Editing an antibody against a Cuscuta glutaredoxin domain protein

The target is a glutaredoxin domain-containing protein from Cuscuta epithymum.

Target sequence: MAEMVNDLANEHPVVLFRKDEECCQCESIISLVQGNYGASLQIYNLDEQEEGDAMKEHLQSLGQLPAVYMGGNHLGSTEELLSMSITGTLKPTLLQVGAIFL

Starting antibody Fv, with the heavy chain (HC) and light chain (LC) each numbered sequentially: VH: QVQLVESGGGLIQPGGSLRLSCAVSGFTVSKYYMTWVRQAPGKGLEWVSVINRDGETKYADSVVGRFTISRDNSKNTLYLQMNSLRAEDTAVYYCASSGGPYSLVALFAYWGQGTLVTVSS VL: DIQMTQSPSTLSASVGDRVTITCRASQSISSFLAWYQQKPGKAPKLLIYDASTLQSGVPSRFSGSGSGTEFTLTISSLQPDDFATYYCQQYWEPYPPTFGQGTKVDIK

Predicted complex (target, then binder):
Amino acid sequence: MAEMVNDLANEHPVVLFRKDEECCQCESIISLVQGNYGASLQIYNLDEQEEGDAMKEHLQSLGQLPAVYMGGNHLGSTEELLSMSITGTLKPTLLQVGAIFL
Amino acid sequence: QVQLVESGGGLIQPGGSLRLSCAVSGFTVSKYYMTWVRQAPGKGLEWVSVINRDGETKYADSVVGRFTISRDNSKNTLYLQMNSLRAEDTAVYYCASSGGPYSLVALFAYWGQGTLVTVSS
Amino acid sequence: DIQMTQSPSTLSASVGDRVTITCRASQSISSFLAWYQQKPGKAPKLLIYDASTLQSGVPSRFSGSGSGTEFTLTISSLQPDDFATYYCQQYWEPYPPTFGQGTKVDIK
């Protein structure tokens, strides 16, 4: 499953893996990435994915859901993204992975 | 092994046109951010243009409206069409690439050998 | 655009010398800085990225440091292969990325 998750994560500059649309924590992630910066964000609902349960188990072994990938690398979840926003490194990182092309 | 090979440079009069090519092997040109960087004789490096994975393009102010970056995915080749050439466009033109498809898109891990463009009457 | 200023513009050094080159950014770029080496008639070669991370295959005598607005490239013991021009580049703002004007390291 690591290979399948990594394949999906490498198809877009920023990827959010979540269980389903009822993810309350995801609103912060969506607001920061799409809302604040207009950045490209691909969202996968694991309940809708073929092999979704196996991918969920793999992602939970790395950290918590929801899980964020930037530039094909596992970043973590809401806390890590908020830390980047607070430290001012979020926008530059979004630019460098190609999520913003202004 | 990654290889970038520029061609199409030469001597041209001001106002003329020239098309540079960059043949790419070792990766798929459409999966990477591809960039042209130039260097006037005895001078430093100047970014010229980029094309992203979606085919969107950006240009330096000094060349916008005159130069067009493009690619032909079937030939795995990057191009720079240069129109309305001026003496200040005289430079060695390098094609360059990031080291990964979504990582450090403006960090140039791969470079060609360069092709010289001379604009002189 | 972020302006990158290198110093010195040229330096003369002998084999075995410790060489230090400075790069200053017109605004904070965190650690989003690369160093390139260029020899006459050749393309630039990436040496260092993220201010201090050596690119694969680069000799350990090269090192980088700094963050914010001031950065240094150090060659601990200069070798004959190291006589070249060195460029810093910021990639904090990637459209456009910008380069320093270069530092030429000549044999004394």
């Amino acid at each position: 499953m690591a290979e399948m998750v990594n394949d999906l994560a490498n198809e877009h500059p920023v990827v959010l893996f979540r269980k389903d649309e009822e993810c309350c924590q995801c609103e912060s992630i969506i607001s920061l990435v799409q809302g604040n910066y207009g950045a490209s964000l691909q969202i996968y609902n694991l309940d809708e994915q073929e092999e979704g349960d196996a991918m969920k188990e793999h992602l939970q072994s790395l950290g918590q859901l929801p899980a964020v990938y930037m530039g094909g690398n596992h970043l973590g979840s809401t806390e890590e993204l908020l830390s980047m926003s607070i430290t001012g490194t979020l926008k530059p990182t979004l630019l460098q992975v190609g999520a913003i092309f202004l | 092994q990654v290889q970038l090979v520029e061609s199409g440079g030469g001597l041209i009069q001001p106002g003329g046109s020239l098309r540079l090519s960059c043949a790419v092997s070792g990766f798929t040109v459409s999966k990477y951010y591809m960039t042209w960087v130039r260097q006037a004789p005895g001078k430093g490096l100047e970014w010229v243009s980029v094309i992203n994975r979606d085919g969107e393009t950006k240009y330096a102010d000094s060349v916008v409206g005159r130069f067009t970056i493009s690619r032909d995915n079937s030939k795995n080749t990057l191009y720079l069409q240069m129109n309305s050439l001026r003496a200040e466009d005289t430079a060695v033109y390098y094609c360059a690439s990031s080291g990964g498809p979504y990582s450090l898109v403006a960090l140039f891990a791969y470079w060609g050998q360069g092709t010289l463009v001379t604009v002189s009457s | 655009d972020i302006q990158m200023t290198q110093s010195p513009s040229t330096l003369s050094a002998s084999v075995g010398d410790r060489v230090t080159i400075t790069c200053r950014a017109s605004q904070s770029i965190s650690s989003f800085l690369a160093w390139y080496q260029q020899k006459p008639g050749k393309a630039p070669k990436l040496l260092i990225y993220d201010a201090s991370t050596l690119q694969s295959g680069v000799p350990s005598r090269f090192s980088g440091s700094g963050s914010g607005t001031e950065f240094t490239l150090t060659i601990s013991s200069l070798q004959p292969d190291d006589f070249a021009t060195y460029y810093c580049q910021q990639y904090w703002e990637p459209y456009p990325p910008t380069f320093g004007q270069g530092t030429k390291v000549d044999i004394k």

Every structure and binding outcome described here comes from a computational prediction, and none has been measured in the lab.

Q: What does HC R53Y, in CDR-H2, do to the starting design?

A: It is expected to reduce affinity sharply. HC Arg53 only grazes target Asn10, yet with tyrosine there the antibody cannot be placed on the target with confidence. The edit trades a flexible, positive side chain for a rigid ring, but so faint a contact does not explain so large a loss. The starting design remains the template, the best design so far and the one that receives the next edits.

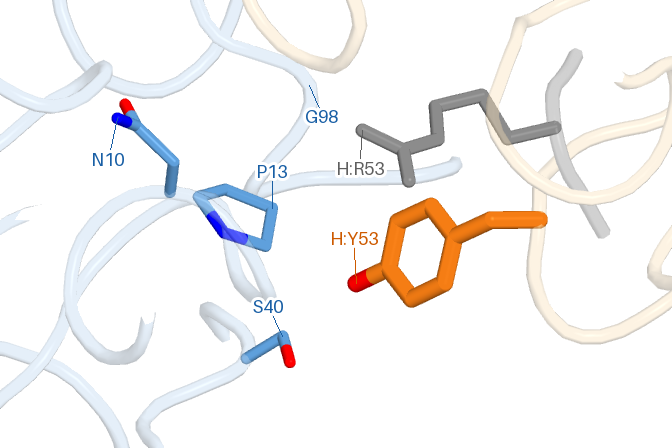
HC R53Y near target Asn10, Pro13, Ser40 and Gly98, with the old side chain in gray, the new one in orange and target residues in blue. Each close-up shows one of several predicted models, with close polar atoms joined by dashes; some don't hold up in repeat predictions, and the text doesn't count them.

Q: How does a variant combining HC S98P, HC G99S and LC Y91E fare?

A: The calculation favors it, and it becomes the template with all three edits. Neither HC position, both in CDR-H3, keeps up contact with the target before or after. In CDR-L3, LC Tyr91 lies against target Gln96 and hydrogen bonds to it through the backbone, while LC Glu91 keeps the bond and gives up the packing. The contacts therefore show no obvious gain. Adding a proline and replacing a glycine might stiffen CDR-H3 in a useful shape, but this variant cannot assign credit to any one edit.

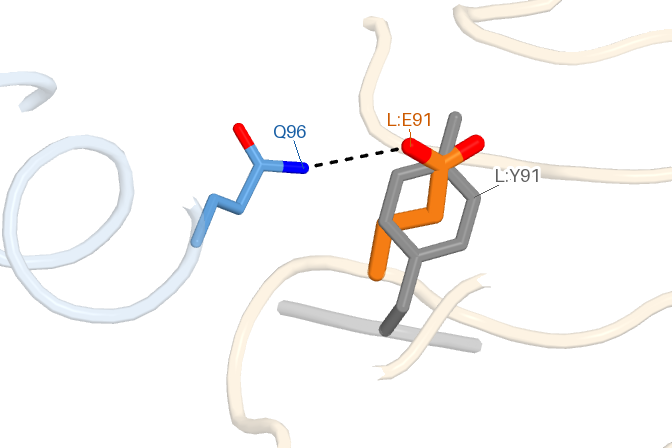
LC Y91E beside target Gln96.

Q: What happens with LC S30N, in CDR-L1?

A: The edit is predicted to be neutral, so the template keeps serine. LC Ser30 just brushes target Thr89, and asparagine does the same. Exchanging small polar side chains at the rim of the interface seems to matter little.

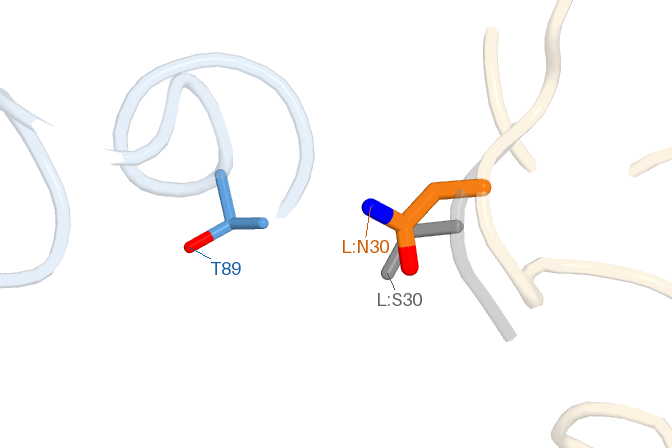
LC S30N beside target Thr89.

Q: What about HC Y33H, HC Y102F and LC F32Y together?

A: This variant is expected to be a much weaker binder and is dropped. HC Tyr33, in CDR-H1, rests against target Phe101 and hydrogen bonds to the backbone of target Gly98, whereas the smaller histidine only skims Gly98. HC Phe102, in CDR-H3, still covers target Asn10 through Pro13.

In CDR-L1, LC Tyr32 gains a hydrogen bond to target Gln96 but loses the contact that phenylalanine makes with target Pro92. The backbone bonds around Gln96 also rearrange, as those from HC Leu104 and LC Glu91 disappear and one from LC Trp92 forms. The damage could come from either region, and the new hydrogen bonds evidently do not make up for it.

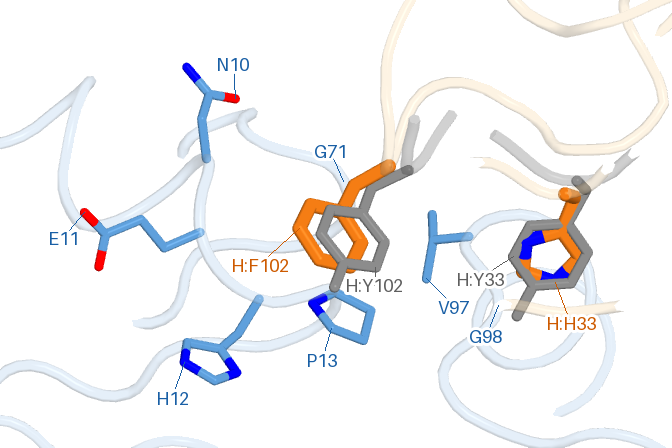
HC Y102F and HC Y33H with target Asn10 through Pro13, Gly71, Val97 and Gly98.

Q: And if HC Y102F and LC F32Y are combined with HC E56R?

A: The combination is strongly disfavored by the calculation, and the template stands. In the template, HC Glu56 of CDR-H2 touches target Phe101, HC Tyr102 covers target Asn10 through Pro13, and LC Phe32 meets target Pro92 and Gln96. The variant yields no reliable bound arrangement, so there are no new contacts to compare. The charge reversal is the most drastic chemical change, but its effect cannot be separated from the others.

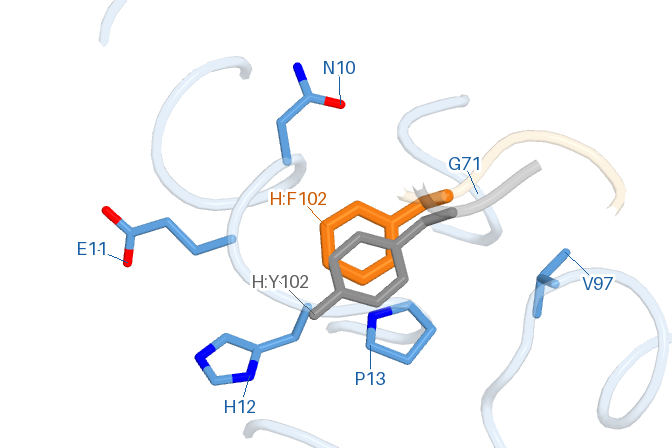
HC Y102F with target Asn10 through Pro13, Gly71 and Val97.

Q: What comes of making HC E56D, LC F32W and LC Y95F at once?

A: Predicted affinity falls steeply, and none of the edits is kept. In the template, HC Glu56 contacts target Phe101, LC Phe32 contacts target Pro92 and Gln96, and LC Tyr95 of CDR-L3 contacts target Leu95 and Phe101. With a shorter acid, a larger ring and a missing hydroxyl, the modelled complex becomes too uncertain to read. Edits that each stay within a chemical family can still be costly as a group.

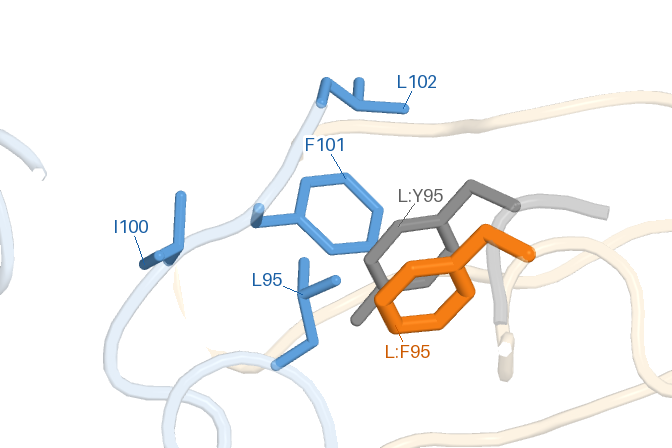
LC Y95F with target Leu95, Ile100, Phe101 and Leu102.

Q: What does HC Y102F do by itself?

A: It is expected to leave affinity about the same, and the template retains tyrosine. Phenylalanine lies over the same target loop, Asn10 through Pro13, and also reaches target Gly71. The ring thus appears to matter more than the hydroxyl. This also suggests that the two earlier variants containing HC Y102F suffer from their other edits, or from the combination.

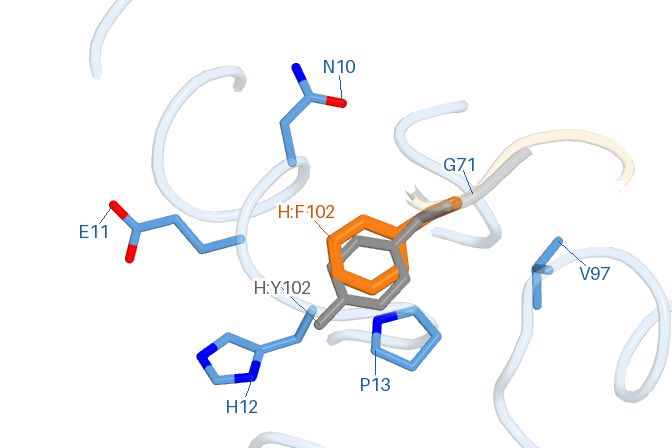
HC Y102F against target Asn10 through Pro13, with Gly71 and Val97 also drawn.

Q: How does the template respond to LC S30H, LC P94L and LC Y95F?

A: The set is predicted to be deleterious and is left behind. LC His30 makes fuller contact with target Thr89 than serine does, and LC Leu94 in CDR-L3 touches target Gln96 as well as proline's partner, target Leu95. However, LC Phe95 loses target Leu95 while keeping Phe101, and the backbone of LC Glu91 no longer bonds to Gln96. Removing the proline may loosen CDR-L3, although the edits are not tested separately.

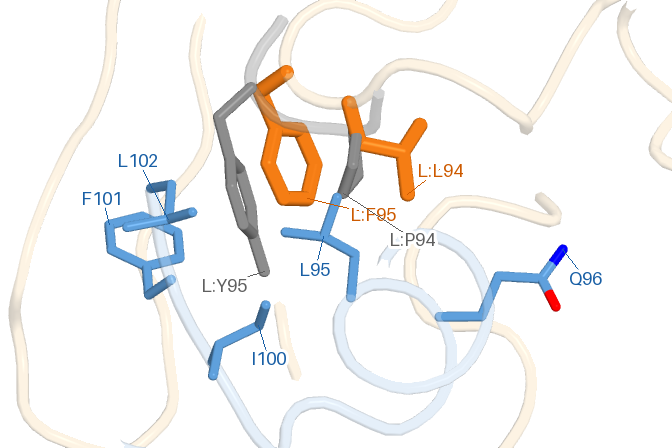
LC Y95F and LC P94L with target Leu95, Gln96 and Ile100 through Leu102.

Q: What is the effect of HC L104Y, in CDR-H3?

A: This edit is expected to enhance affinity, and it joins the template. HC Leu104 sits against target Gln96, with a hydrogen bond between their backbones. Tyrosine lacks that bond but spreads across both Gln96 and Val97 of the target. A broad ring probably covers this part of the target helix better than leucine can, enough to outweigh the lost bond.

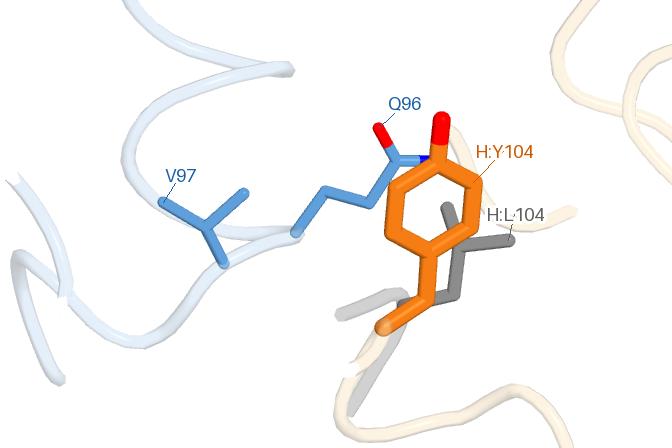
HC L104Y with target Gln96 and Val97.

Q: What does the calculation make of HC E56Q?

A: It shows no real preference, so glutamate stays. HC Glu56 and HC Gln56 both lean on target Phe101. The two side chains have nearly the same shape, which suggests that this contact does not depend on a negative charge.

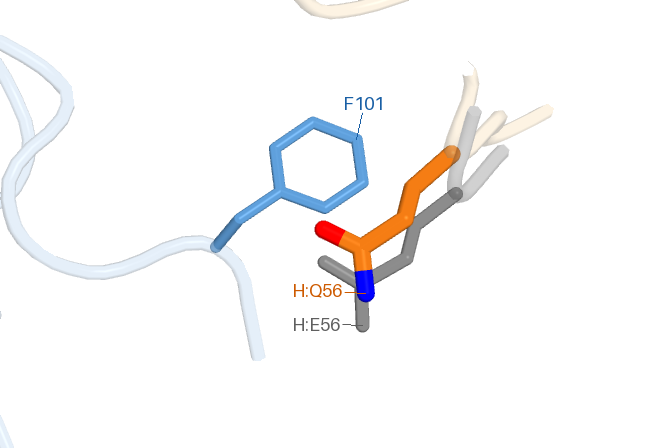
HC E56Q beside target Phe101.

Q: How does HC V50M, in CDR-H2, turn out?

A: The variant is expected to be a weaker binder and is not adopted. HC Val50 fits against target Phe101, while methionine hardly meets the ring despite being longer. Elsewhere, HC Tyr102 loses a hydrogen bond to the backbone of target Glu11. Compact, branched valine may give Phe101 a firmer seat than a flexible chain does.

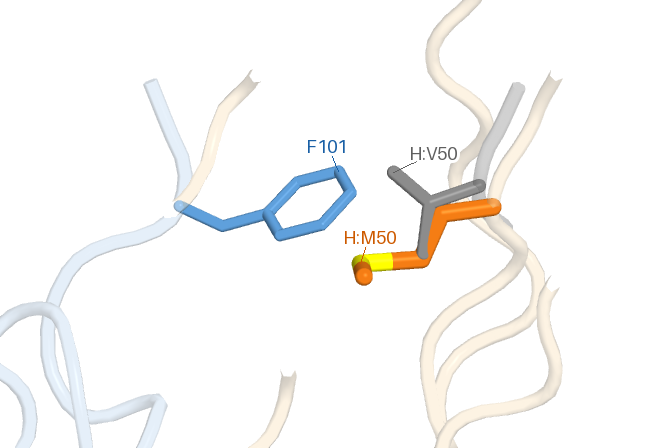
HC V50M beside target Phe101.

Q: What follows from HC Y104V?

A: It is expected to reduce affinity, so tyrosine is retained. HC Val104 still touches target Gln96 but no longer reaches target Val97. Leucine also misses Val97, which supports the idea that tyrosine's advantage lies in spanning more of the helix.

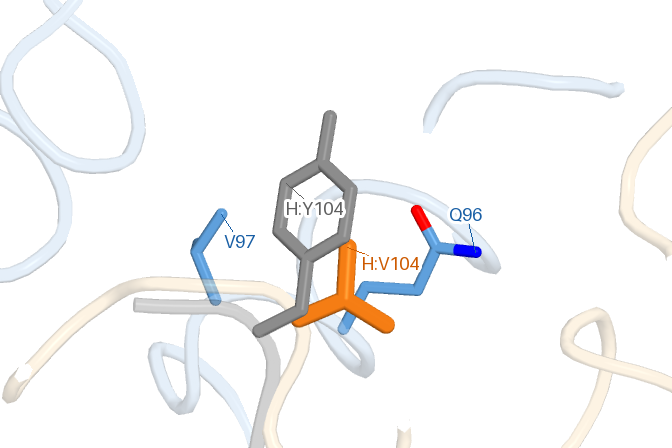
HC Y104V with target Gln96 and Val97.

Q: How does the LC Y95N variant compare with the template?

A: It is disfavored by the calculation and set aside. LC Tyr95 bridges target Leu95 and Phe101, whereas asparagine makes only glancing contact with target Phe101 and Leu102. HC Tyr33 picks up contact with target Gly98, but that does not compensate. A short polar amide is likely a poor substitute for a ring on this hydrophobic patch.

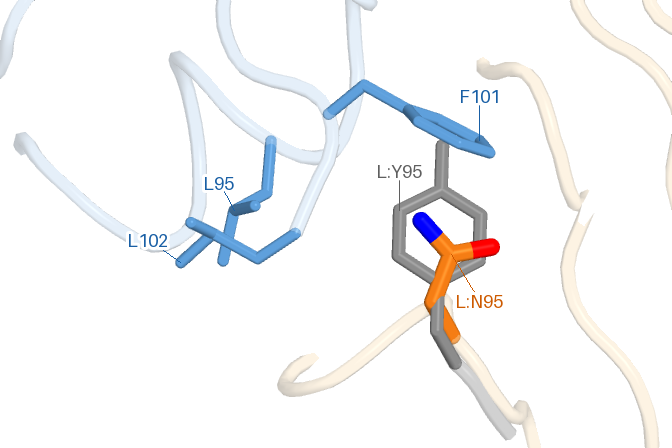
LC Y95N with target Leu95, Phe101 and Leu102.

Q: What happens when LC E91Y returns this position to its starting residue?

A: The edit is predicted to be beneficial and is carried forward. LC Glu91 offers target Gln96 a hydrogen bond alone, while tyrosine bonds through its backbone and also nestles against the glutamine. HC Tyr33 gains contact with target Gly98 as well. The earlier gain from HC S98P, HC G99S and LC Y91E therefore probably owes more to the HC pair, though HC L104Y has changed the background since. An edit that arrives in a favored group is worth retesting alone.

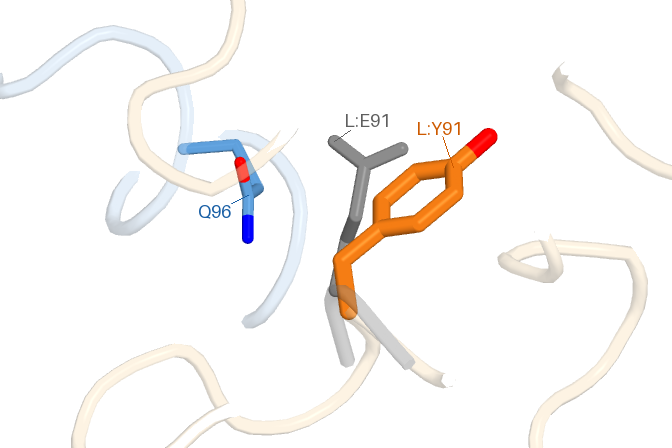
LC E91Y beside target Gln96.

Q: What is the result of HC Y104R?

A: The calculation disfavors it heavily, and the template keeps tyrosine. HC Tyr104 now lies across target Thr93, Gln96 and Val97. Arginine forms a hydrogen bond between its backbone and that of Gln96, as leucine does, but gives up all of that packing. The neighboring HC Val105 and HC Ala106 each lose a backbone hydrogen bond to Gln96, while LC Phe32 gains contact with it. Length alone is apparently not enough, and a flexible, charged chain seems unable to cover the helix as a flat ring does.

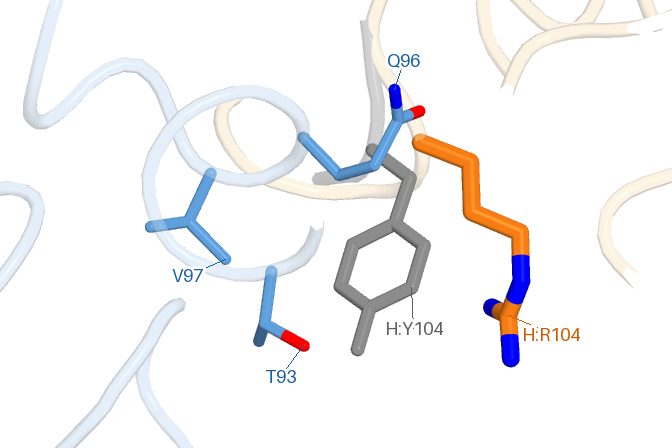
HC Y104R with target Thr93, Gln96 and Val97.

Q: What does HC L107F, in CDR-H3, bring?

A: It is predicted to be highly deleterious, and leucine stays. HC Leu107 has only marginal contact with target Gln96, and phenylalanine has no lasting target contact, yet the antibody shifts on the target. HC Tyr33 leaves target Gly98, and HC Tyr102 loses both target His12 and its bond to the Glu11 backbone. New hydrogen bonds link HC Lys58 to the target Phe101 backbone and HC Tyr104 to target Gln96, and LC Phe32 meets target Leu95, but these do not rescue the variant. The leucine may support the loop from behind, in a space that suits a ring poorly.

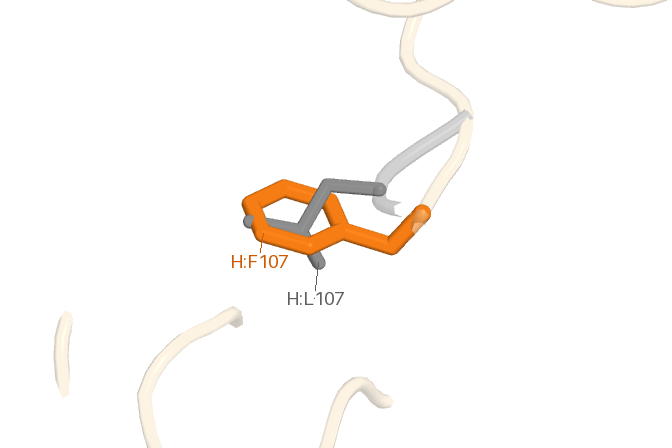
HC L107F, with the old binder laid onto the new pose and no target residue close enough to draw.

Q: Where does HC N52W, in CDR-H2, lead?

A: It gives what is expected to be a far weaker binder, so the template is unchanged. Tryptophan contacts target Phe101, as HC Asn52 does, but HC Tyr33 and HC Val50 both lose their hold on that ring. HC Tyr33 moves from target Gly98 to Val97, touching it and bonding to its backbone, and LC Phe32 gains target Thr93. The bulky indole seems to crowd its neighbors out of a site they normally share.

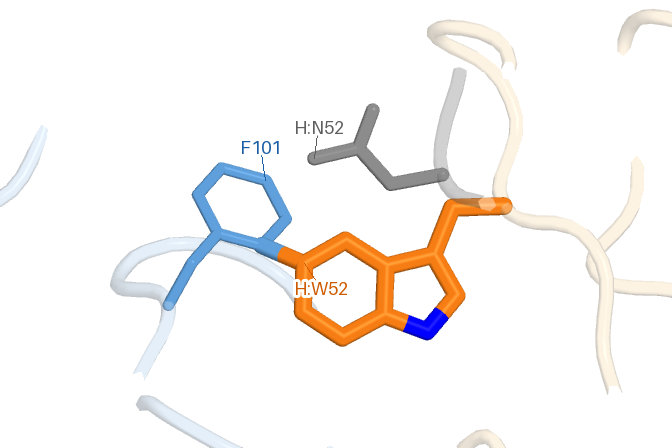
HC N52W beside target Phe101.

Q: How does HC E56Q fare now that the template carries LC Tyr91?

A: It is again predicted to be neutral and is not taken up. Glutamine lies alongside target Phe101 just as glutamate does. The same result in two backgrounds strengthens the inference that the negative charge is dispensable.

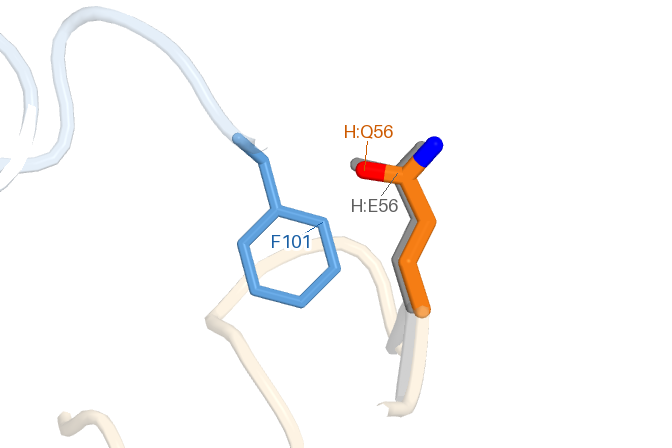
HC E56Q beside target Phe101.

The best design overall carries HC S98P, HC G99S and HC L104Y, with the LC back at its starting sequence. Its interface is modelled with confidence, and it is expected to be a much stronger binder than the starting antibody.

Final design: VH: QVQLVESGGGLIQPGGSLRLSCAVSGFTVSKYYMTWVRQAPGKGLEWVSVINRDGETKYADSVVGRFTISRDNSKNTLYLQMNSLRAEDTAVYYCASPSGPYSYVALFAYWGQGTLVTVSS VL: DIQMTQSPSTLSASVGDRVTITCRASQSISSFLAWYQQKPGKAPKLLIYDASTLQSGVPSRFSGSGSGTEFTLTISSLQPDDFATYYCQQYWEPYPPTFGQGTKVDIK

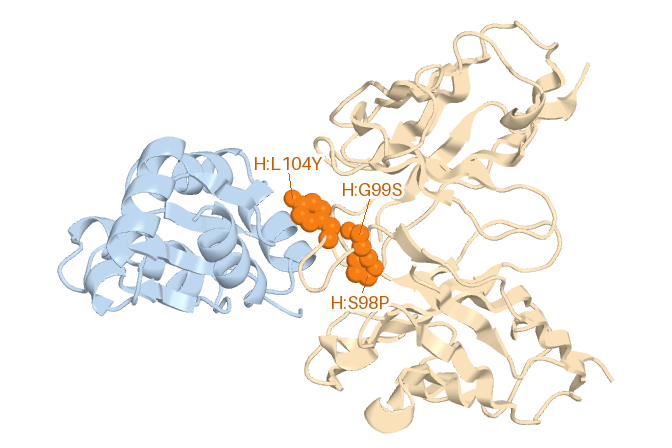
The whole final complex, with the target in pale blue, the binder in pale orange and the side chains that differ from the start as orange spheres.

The predictions favor a binder that encloses target Phe101 and surrounds target Gln96. Phe101 sits among HC Tyr33, Val50, Asn52, Glu56 and Lys58, together with LC Tyr95. This site prefers a compact hydrophobic residue at HC 50, a small side chain at HC 52 and a tyrosine ring at LC 95, while HC 56 accepts glutamate or glutamine. Gln96 takes backbone hydrogen bonds from HC Val105, HC Ala106 and LC Tyr91, and tyrosine is the favored side chain beside it at both HC 104 and LC 91. LC Phe32, Trp92 and Pro94 cover more of the same target helix, and either tyrosine or phenylalanine at HC 102 serves for target Asn10 through Pro13. HC Pro98 and Ser99 are best kept as a pair, possibly because they shape CDR-H3.

The calculation disfavors extra bulk at HC 50, 52 and 107, valine or arginine at HC 104, asparagine at LC 95 and tyrosine at HC 53. Edits at HC 33, LC 32 and LC 94 appear only in disfavored groups, so they call for caution but cannot be blamed individually. A position with little target contact is not necessarily free to change, since the edits at HC 53 and HC 107 both bring large predicted losses.